Student: The target is an HTH gntR-type domain-containing protein from Eubacteriales, possibly just one domain of it: MNIILDTESNISIYEQIVKSIKNSIIQEEIMPGDLLPSIRSLARDLQISVITTKRAYEELEKEGLIYSVQGKGFYVKEPNRQKLREEQLKDFENNFESLINEGKKLELTLEDMQDILKTLYEGR

The starting binder is a nanobody, numbered sequentially along its chain: QVQLQESGGGLVQAGGSLRLSCAASGNTSSIYDMGWYRQAPGKEREFVAGIFKTIADYADSVKGRFTISRDNAKNTVYLQMNSLKPEDTAVYYCAAILDDSDDPYWGQGTQVTVSS

Predicted structure:
Amino acid sequence: MNIILDTESNISIYEQIVKSIKNSIIQEEIMPGDLLPSIRSLARDLQISVITTKRAYEELEKEGLIYSVQGKGFYVKEPNRQKLREEQLKDFENNFESLINEGKKLELTLEDMQDILKTLYEGR
Amino acid sequence: QVQLQESGGGLVQAGGSLRLSCAASGNTSSIYDMGWYRQAPGKEREFVAGIFKTIADYADSVKGRFTISRDNAKNTVYLQMNSLKPEDTAVYYCAAILDDSDDPYWGQGTQVTVSS
Repeated sequence: MNIILDTESNISIYEQIVKSIKNSIIQEEIMPGDLLPSIRSLARDLQISVITTKRAYEELEKEGLIYSVQGKGFYVKEPNRQKLREEQLKDFENNFESLINEGKKLELTLEDMQDILKTLYEGR
Repeated sequence: QVQLQESGGGLVQAGGSLRLSCAASGNTSSIYDMGWYRQAPGKEREFVAGIFKTIADYADSVKGRFTISRDNAKNTVYLQMNSLKPEDTAVYYCAAILDDSDDPYWGQGTQVTVSS
């Protein structure tokens, strides 16, 4: 699990941590039952506030992605795969819309964009 | 043992500004980081801002309007609150995280009231 923070982003630091851990779970880089770093260990590794890191773990627990075990720490929980897939598709659609808008600024027509999409999809 | 003393609260019109201060005293060498929480009537205490060294983080509802800063030499943390809204009305609590626990030590709180 590798977390890279952008302190100049519009996205709050705790939200960046949440998204990074969520992505690690989705990509199966960490598995259900895996032990996460302690709040303090992660805060020290990232050189950020324990308050921020604690907030991130609380949000992940609220979303049902991790759970706490007293005296042991936080563990990865089996995710709701249907909900995660729906979220991934929504994110894909948002990114795709952004690219379409950029294409319109370059004065690409629908036909131009369809040709590009077919070429990229079939050619990889 | 650490003591936290908040100051700077009060009554202000919507769109106004306030600056909160929290001075830490006692065994301040045990403080890892500091931050601010708030509690509106009938609601749970919620995160507002946290700071470690120069890296700050904010709740979405205050980002862009509030700024947290810390004077390590004085063991004091500040919260500059701009563009205040009636929904910012709450008791604001200073929080400190000590080396021996992830649970915050709390100050006594300072009331901020924003009238429309």

Where do they meet?

Tutor: The site centers on the target's Gln47–Ser49 loop and the helical residues Val50 to Arg55, flanked by Arg40 and the stretch from Thr7 to Glu15. All three binder CDRs and some framework residues take part. Every structure and outcome here is computed, not measured.

Student: Binder Ala95, in CDR3, grazes target Ile51. Does A95G leave the target bound more firmly in the prediction?

Tutor: No, about as firmly, so the start remains our working design. Glycine also grazes Ile51, and the lost methyl group probably contributes little.

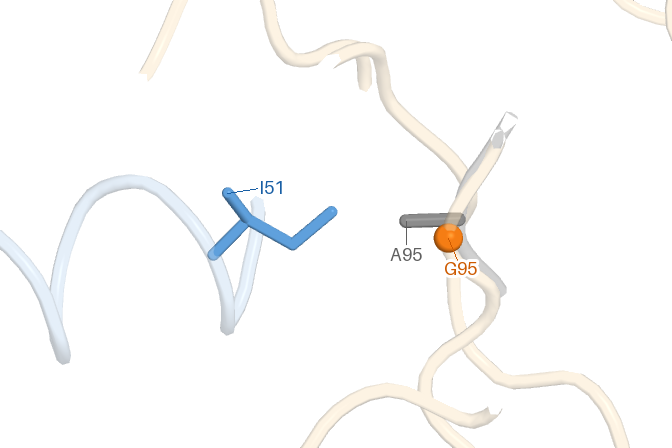
A95G beside target Ile51, with the old side chain gray, the new one orange and target residues blue. Here and below, any dashes link polar atoms that lie close in one sampled model; the text counts only contacts that most of the models share.

Student: Binder Tyr32, in CDR1, rests against target Arg44 and Val50. Is Y32Q a predicted gain, loss or wash?

Tutor: A wash, so it isn't kept. Glutamine only brushes target Arg40, and binder Asp33 loses its hydrogen bond to target Ser49. The ring seems dispensable.

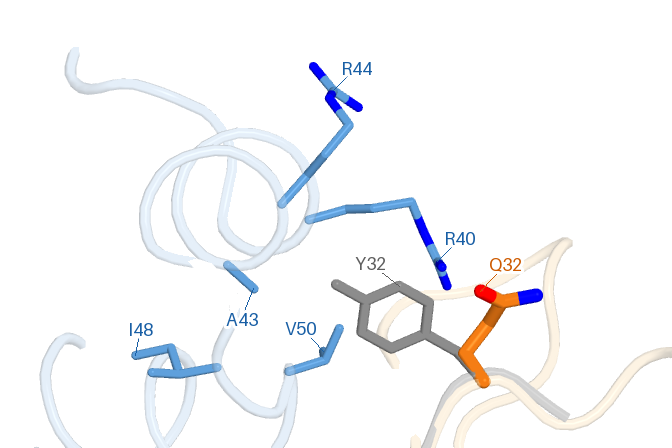
Y32Q with target Arg40, Arg44 and Val50.

Student: Binder Phe52, in CDR2, covers target Gln47, Ile48 and Ser49. Is F52I harmful or helpful to the modelled complex?

Tutor: Harmful, and we drop it. The variant has no reliable pose, so contacts can't explain it. Isoleucine branches close to the backbone, which might be awkward here.

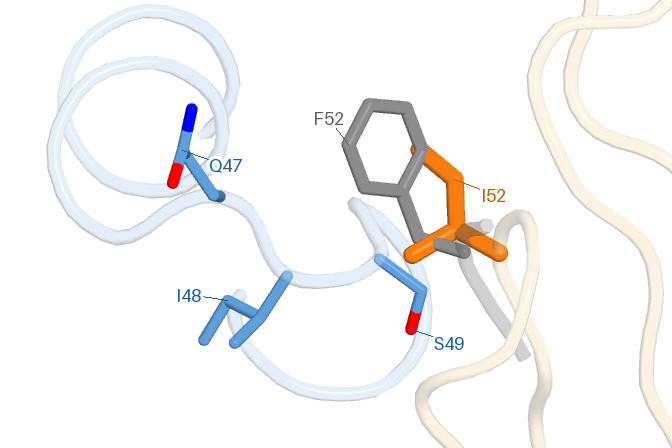
F52I with target Gln47, Ile48 and Ser49.

Student: Next, F52G removes that ring, while M34R replaces a CDR1 methionine that grazes target Ile51. Is the predicted grip firmer?

Tutor: Yes, and this becomes the working design. Arg34 and Gly52 hardly touch the target, but binder Lys53 and Thr54 now form backbone-to-backbone hydrogen bonds with target Gln47. Lys53 gives up its earlier bond to Gln47, and binder Tyr32 leaves target Arg44. Glycine may let CDR2 settle closer, though neither substitution can be credited alone.

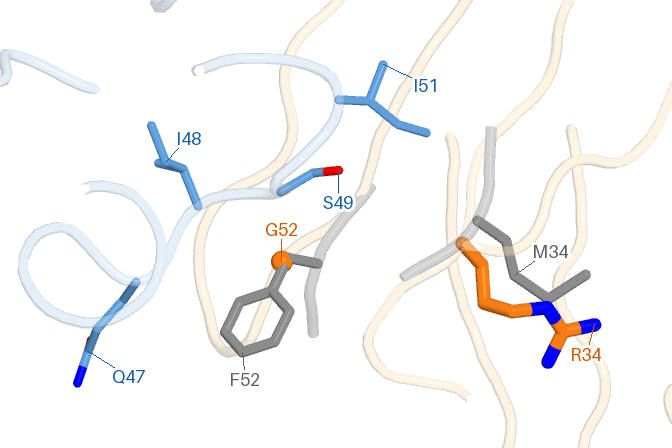
F52G and M34R with target Gln47, Ile48, Ser49 and Ile51.

Student: The binder's own Ile51, in CDR2, just reaches target Ser49. A quick check on I51L: predicted gain, loss or wash?

Tutor: A gain, and we carry it forward. Leucine has equally little contact. Binder Asp102 picks up packing against target Lys54, while binder Asp33 loses packing against target Val50. That exchange doesn't clearly explain the improvement.

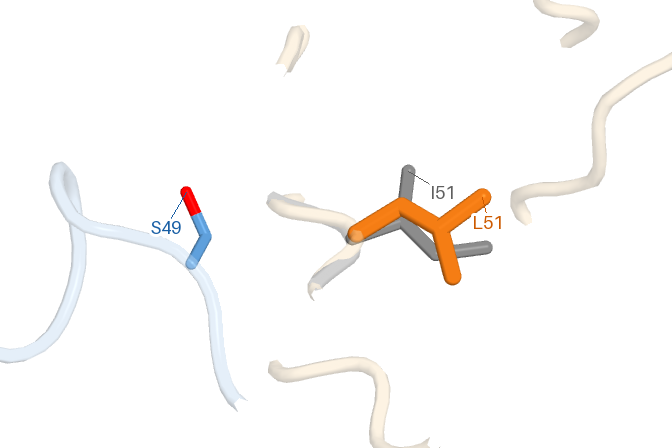
I51L near target Ser49.

Student: Binder Leu98, in CDR3, hydrogen-bonds to target Arg40 through its backbone. Is L98Y expected to harm or help?

Tutor: Harm, so leucine stays. The backbone bond survives, but the ring adds no contact. Elsewhere, binder Asp102 gains packing on target Ile39 and binder Asp33 loses its bond to target Ser49. The cause is unclear.

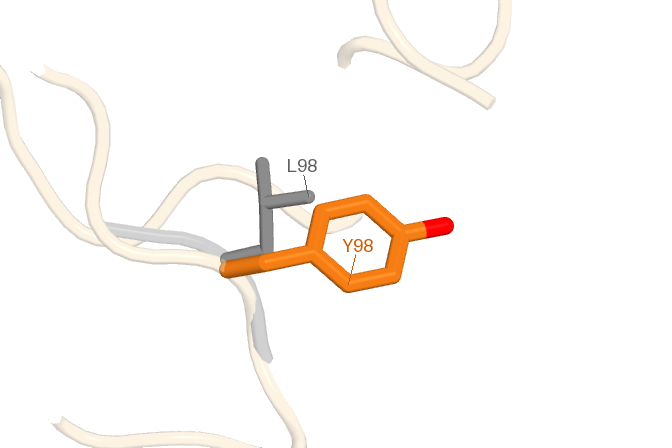
L98Y, with no target residue close enough to be drawn.

Student: Binder Asp57, in CDR2, hydrogen-bonds to target Thr52 and the backbone of Ile13 and Tyr14, and forms a salt bridge with Arg55. Does D57E give a firmer predicted hold?

Tutor: No, a looser one, and it's set aside. Glutamate keeps the salt bridge and the bonds to Tyr14 and Thr52, but loses the Ile13 backbone bond. Binder Asp102 also leaves target Val50. With the charge unchanged, the extra length is the likely problem.

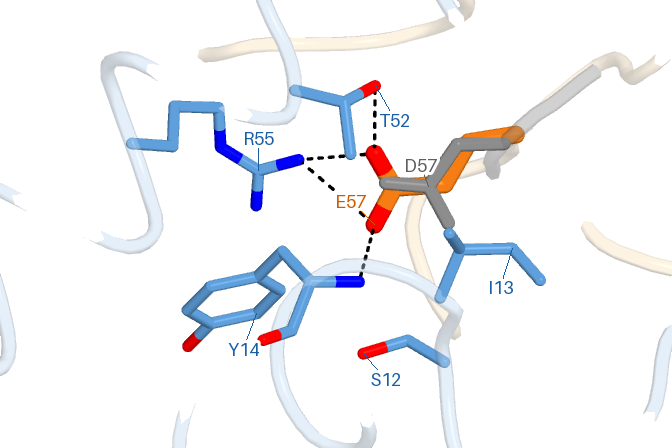
D57E with target Ile13, Tyr14, Thr52 and Arg55.

Student: Binder Gly50, in CDR2, scarcely meets target Ser49. Does G50D come out as a computed gain, loss or wash?

Tutor: A gain, and it joins the working design. Aspartate packs against target Ser49 and Ile51 and hydrogen-bonds to both the side chain and backbone of Thr52. It probably fills a gap and satisfies backbone amides near the start of a helix, a classic place for a carboxylate.

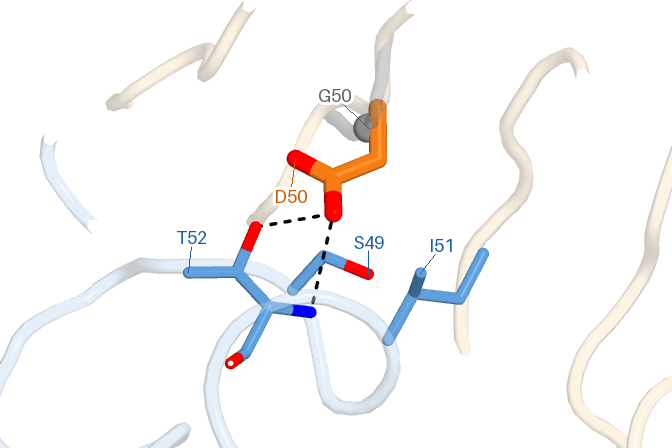
G50D with target Ser49, Ile51 and Thr52.

Student: Binder Tyr32 now leans only on target Val50. Does Y32S hurt or help the prediction?

Tutor: Neither, so tyrosine stays. Serine merely brushes target Arg40 and Val50, and binder Asp57 loses its bond to target Thr52. Again, bulk at position 32 appears optional.

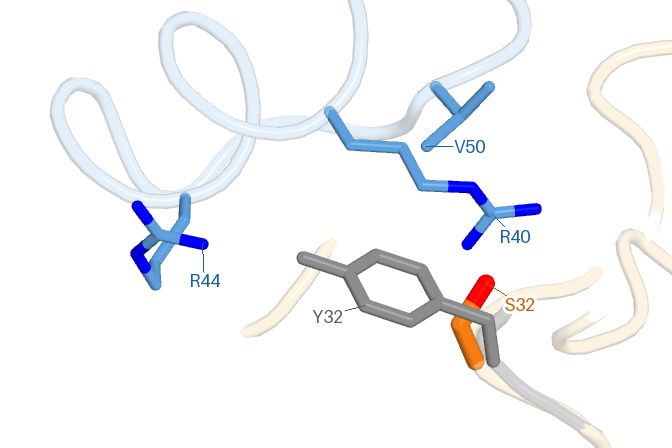
Y32S with target Arg40, Arg44 and Val50.

Student: Binder Asp57 sits against target Ser12, Ile13 and Thr52, bonding to Thr52 and the Ile13–Tyr14 backbone. Would D57Y be expected to bind more firmly?

Tutor: No, far less firmly, and it's discarded. No trustworthy pose emerges. Together with the glutamate result, this suggests a snug spot that needs a short hydrogen-bond acceptor.

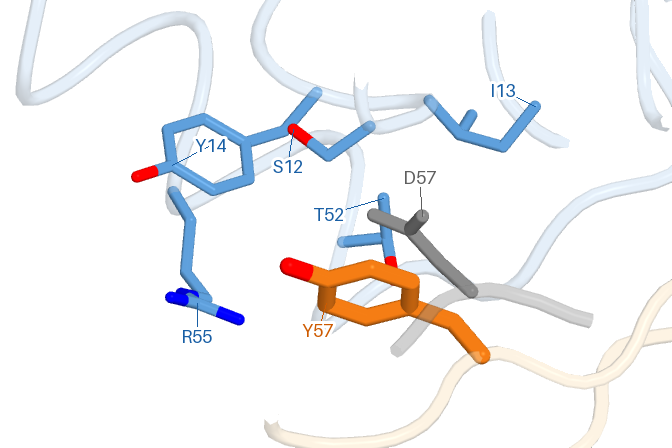
D57Y with target Ser12, Ile13, Tyr14, Thr52 and Arg55.

Student: Now Y32F with G52Q. Binder Tyr32 contacts target Val50, and Gly52 skims the target's Gln47–Ser49 loop. Predicted gain, loss or wash?

Tutor: A loss, so neither is kept. Phe32 packs against target Arg40, Arg44 and Val50, and Gln52 against the loop. However, binder Lys53 and Thr54 lose their backbone bonds to target Gln47. I suspect Gln52 holds CDR2 away, but the pair doesn't isolate that.

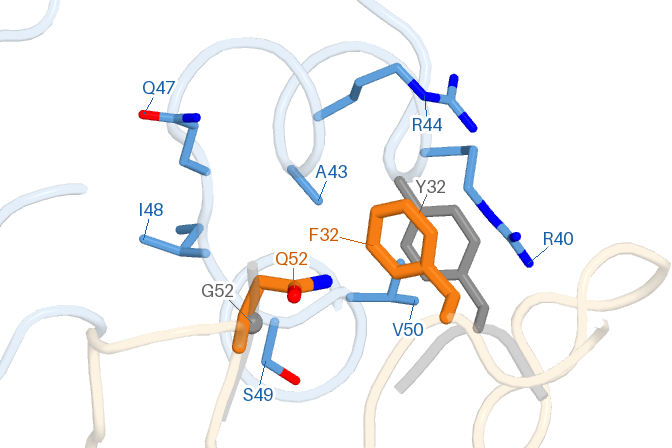
Y32F and G52Q with target Arg40, Arg44, Gln47, Ile48, Ser49 and Val50.

Student: Binder Asp33, in CDR1, hydrogen-bonds to target Ser49 and the Val50 backbone. Is D33E harmful or helpful in the model?

Tutor: Harmful, so aspartate remains. Glutamate bonds to the backbone of target Val50 and Ile51, but not to Ser49, which bonds to binder Asp50 instead. Binder Asp57 loses its bond to target Thr52. The longer side chain may unsettle this polar network.

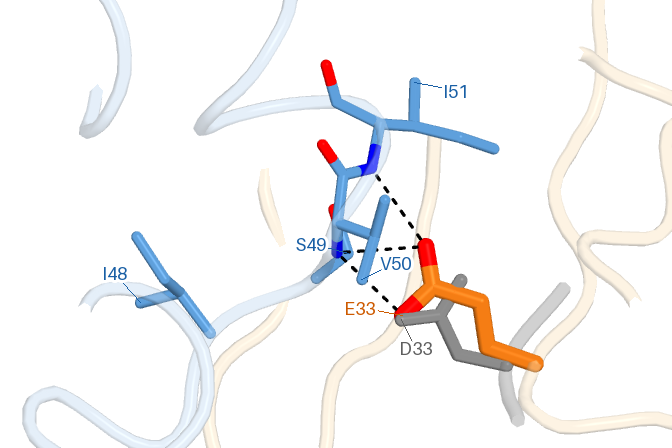
D33E with target Ser49, Val50 and Ile51.

Student: D50G with G52F restores two starting residues. Binder Asp50 bonds to target Thr52, while Gly52 lightly touches the Gln47–Ser49 loop. Is the modelled complex firmer?

Tutor: No, it's much weaker, and the working design stands. Phenylalanine covers the loop again, but Gly50 makes no bonds to target Thr52, and binder Lys53 and Thr54 lose their backbone bonds to target Gln47. Losing both sets probably outweighs the added packing.

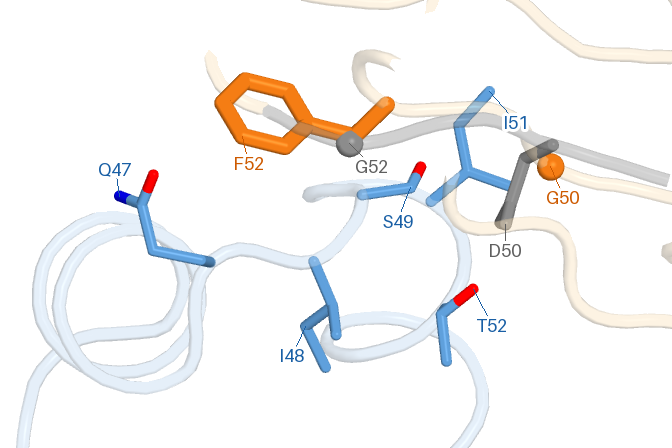
D50G and G52F with target Gln47, Ile48, Ser49, Ile51 and Thr52.

Student: Next, D50G again replaces that Thr52-bonding aspartate, this time with S101D in CDR3, where binder Ser101 bonds to target Arg40 through its backbone. Computed gain, loss or wash?

Tutor: A loss, and both are dropped. Asp101 keeps the backbone bond without forming a salt bridge. Binder Asp57 gains one with target Arg55, but Gly50 lacks the bonds to target Thr52. Their absence is the likelier cause, though S101D may contribute.

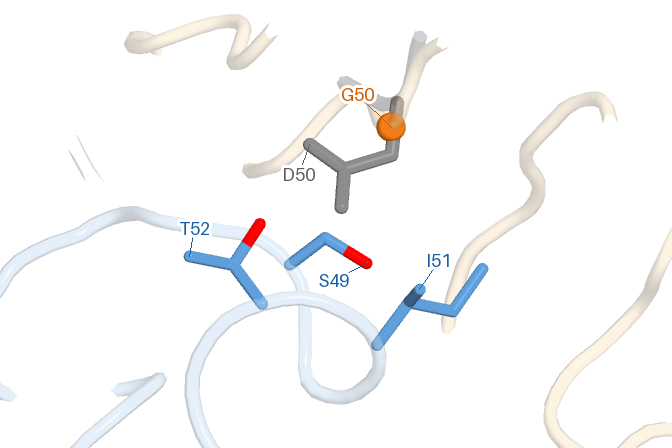
D50G with target Ser49, Ile51 and Thr52.

Student: Binder Ile55, in CDR2, nestles against target Thr7, Ile13 and Ile48, and bonds backbone to backbone with Gln47. Is I55L predicted to harm or help?

Tutor: Neither, so isoleucine stays. Leucine keeps those contacts, although binder Asp57 loses its bond to target Thr52. This largely hydrophobic patch seems to accept either shape.

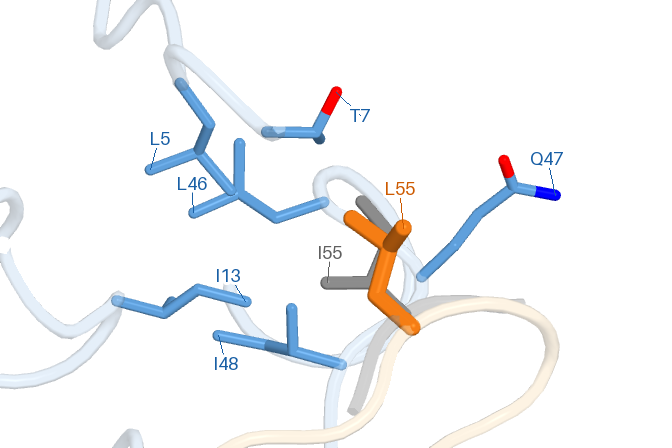
I55L with target Thr7, Ile13, Gln47 and Ile48.

Student: Does Y32W, enlarging the binder ring that rests on target Val50, tighten the predicted hold?

Tutor: No, it's about the same, and isn't kept. Tryptophan also packs only against Val50, so its extra surface apparently goes unused.

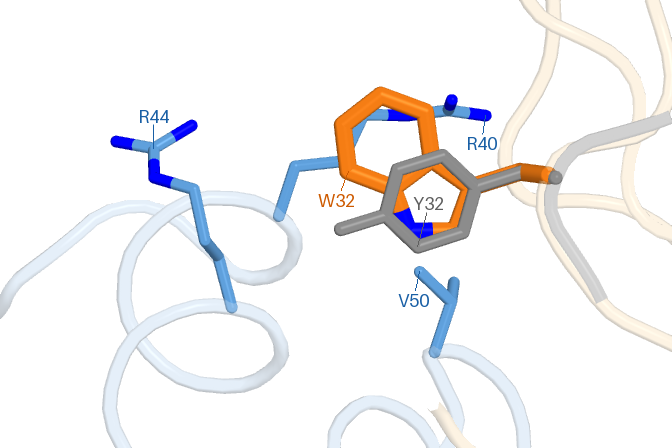
Y32W with target Arg40, Arg44 and Val50.

Student: Which design is best overall?

Tutor: The one carrying M34R, G50D, I51L and F52G. It's predicted to bind far better than the start, with a confidently modelled interface: QVQLQESGGGLVQAGGSLRLSCAASGNTSSIYDRGWYRQAPGKEREFVADLGKTIADYADSVKGRFTISRDNAKNTVYLQMNSLKPEDTAVYYCAAILDDSDDPYWGQGTQVTVSS

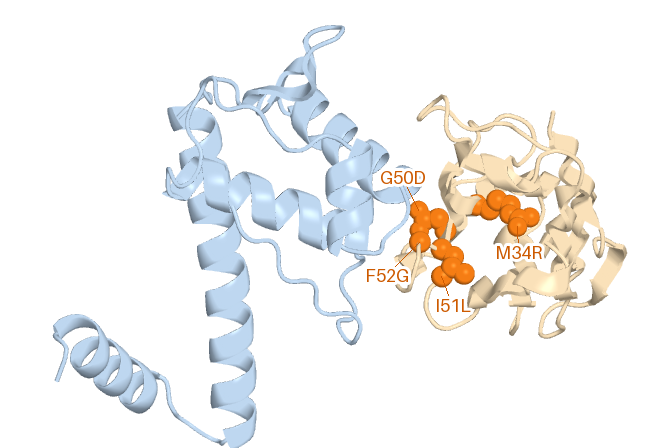
The final complex, with the target pale blue, the binder pale orange and side chains that differ from the start as orange spheres.

Student: So what does this target want from a binder?

Tutor: The predictions favor short carboxylates at binder positions 33, 50 and 57, bonding to target Ser49, Thr52 and the backbone at Val50, Thr52, Ile13 and Tyr14. They favor leucine at binder 51 and room for the CDR2 backbone to pair with target Gln47, seen with Gly52 alongside Arg34. Binder 55 takes isoleucine or leucine, and 32 tolerates varied side chains.

Binder Tyr37, Phe47 and Ile97 cover target Ile51, while binder Asp102 and Asp103 form salt bridges with target Arg40 and Lys54, though none of these five is varied here. On the binder, the predictions argue against lengthening Asp33 or Asp57, removing Asp50, placing tyrosine at 57 or 98 and, less certainly, putting a sizeable side chain at 52.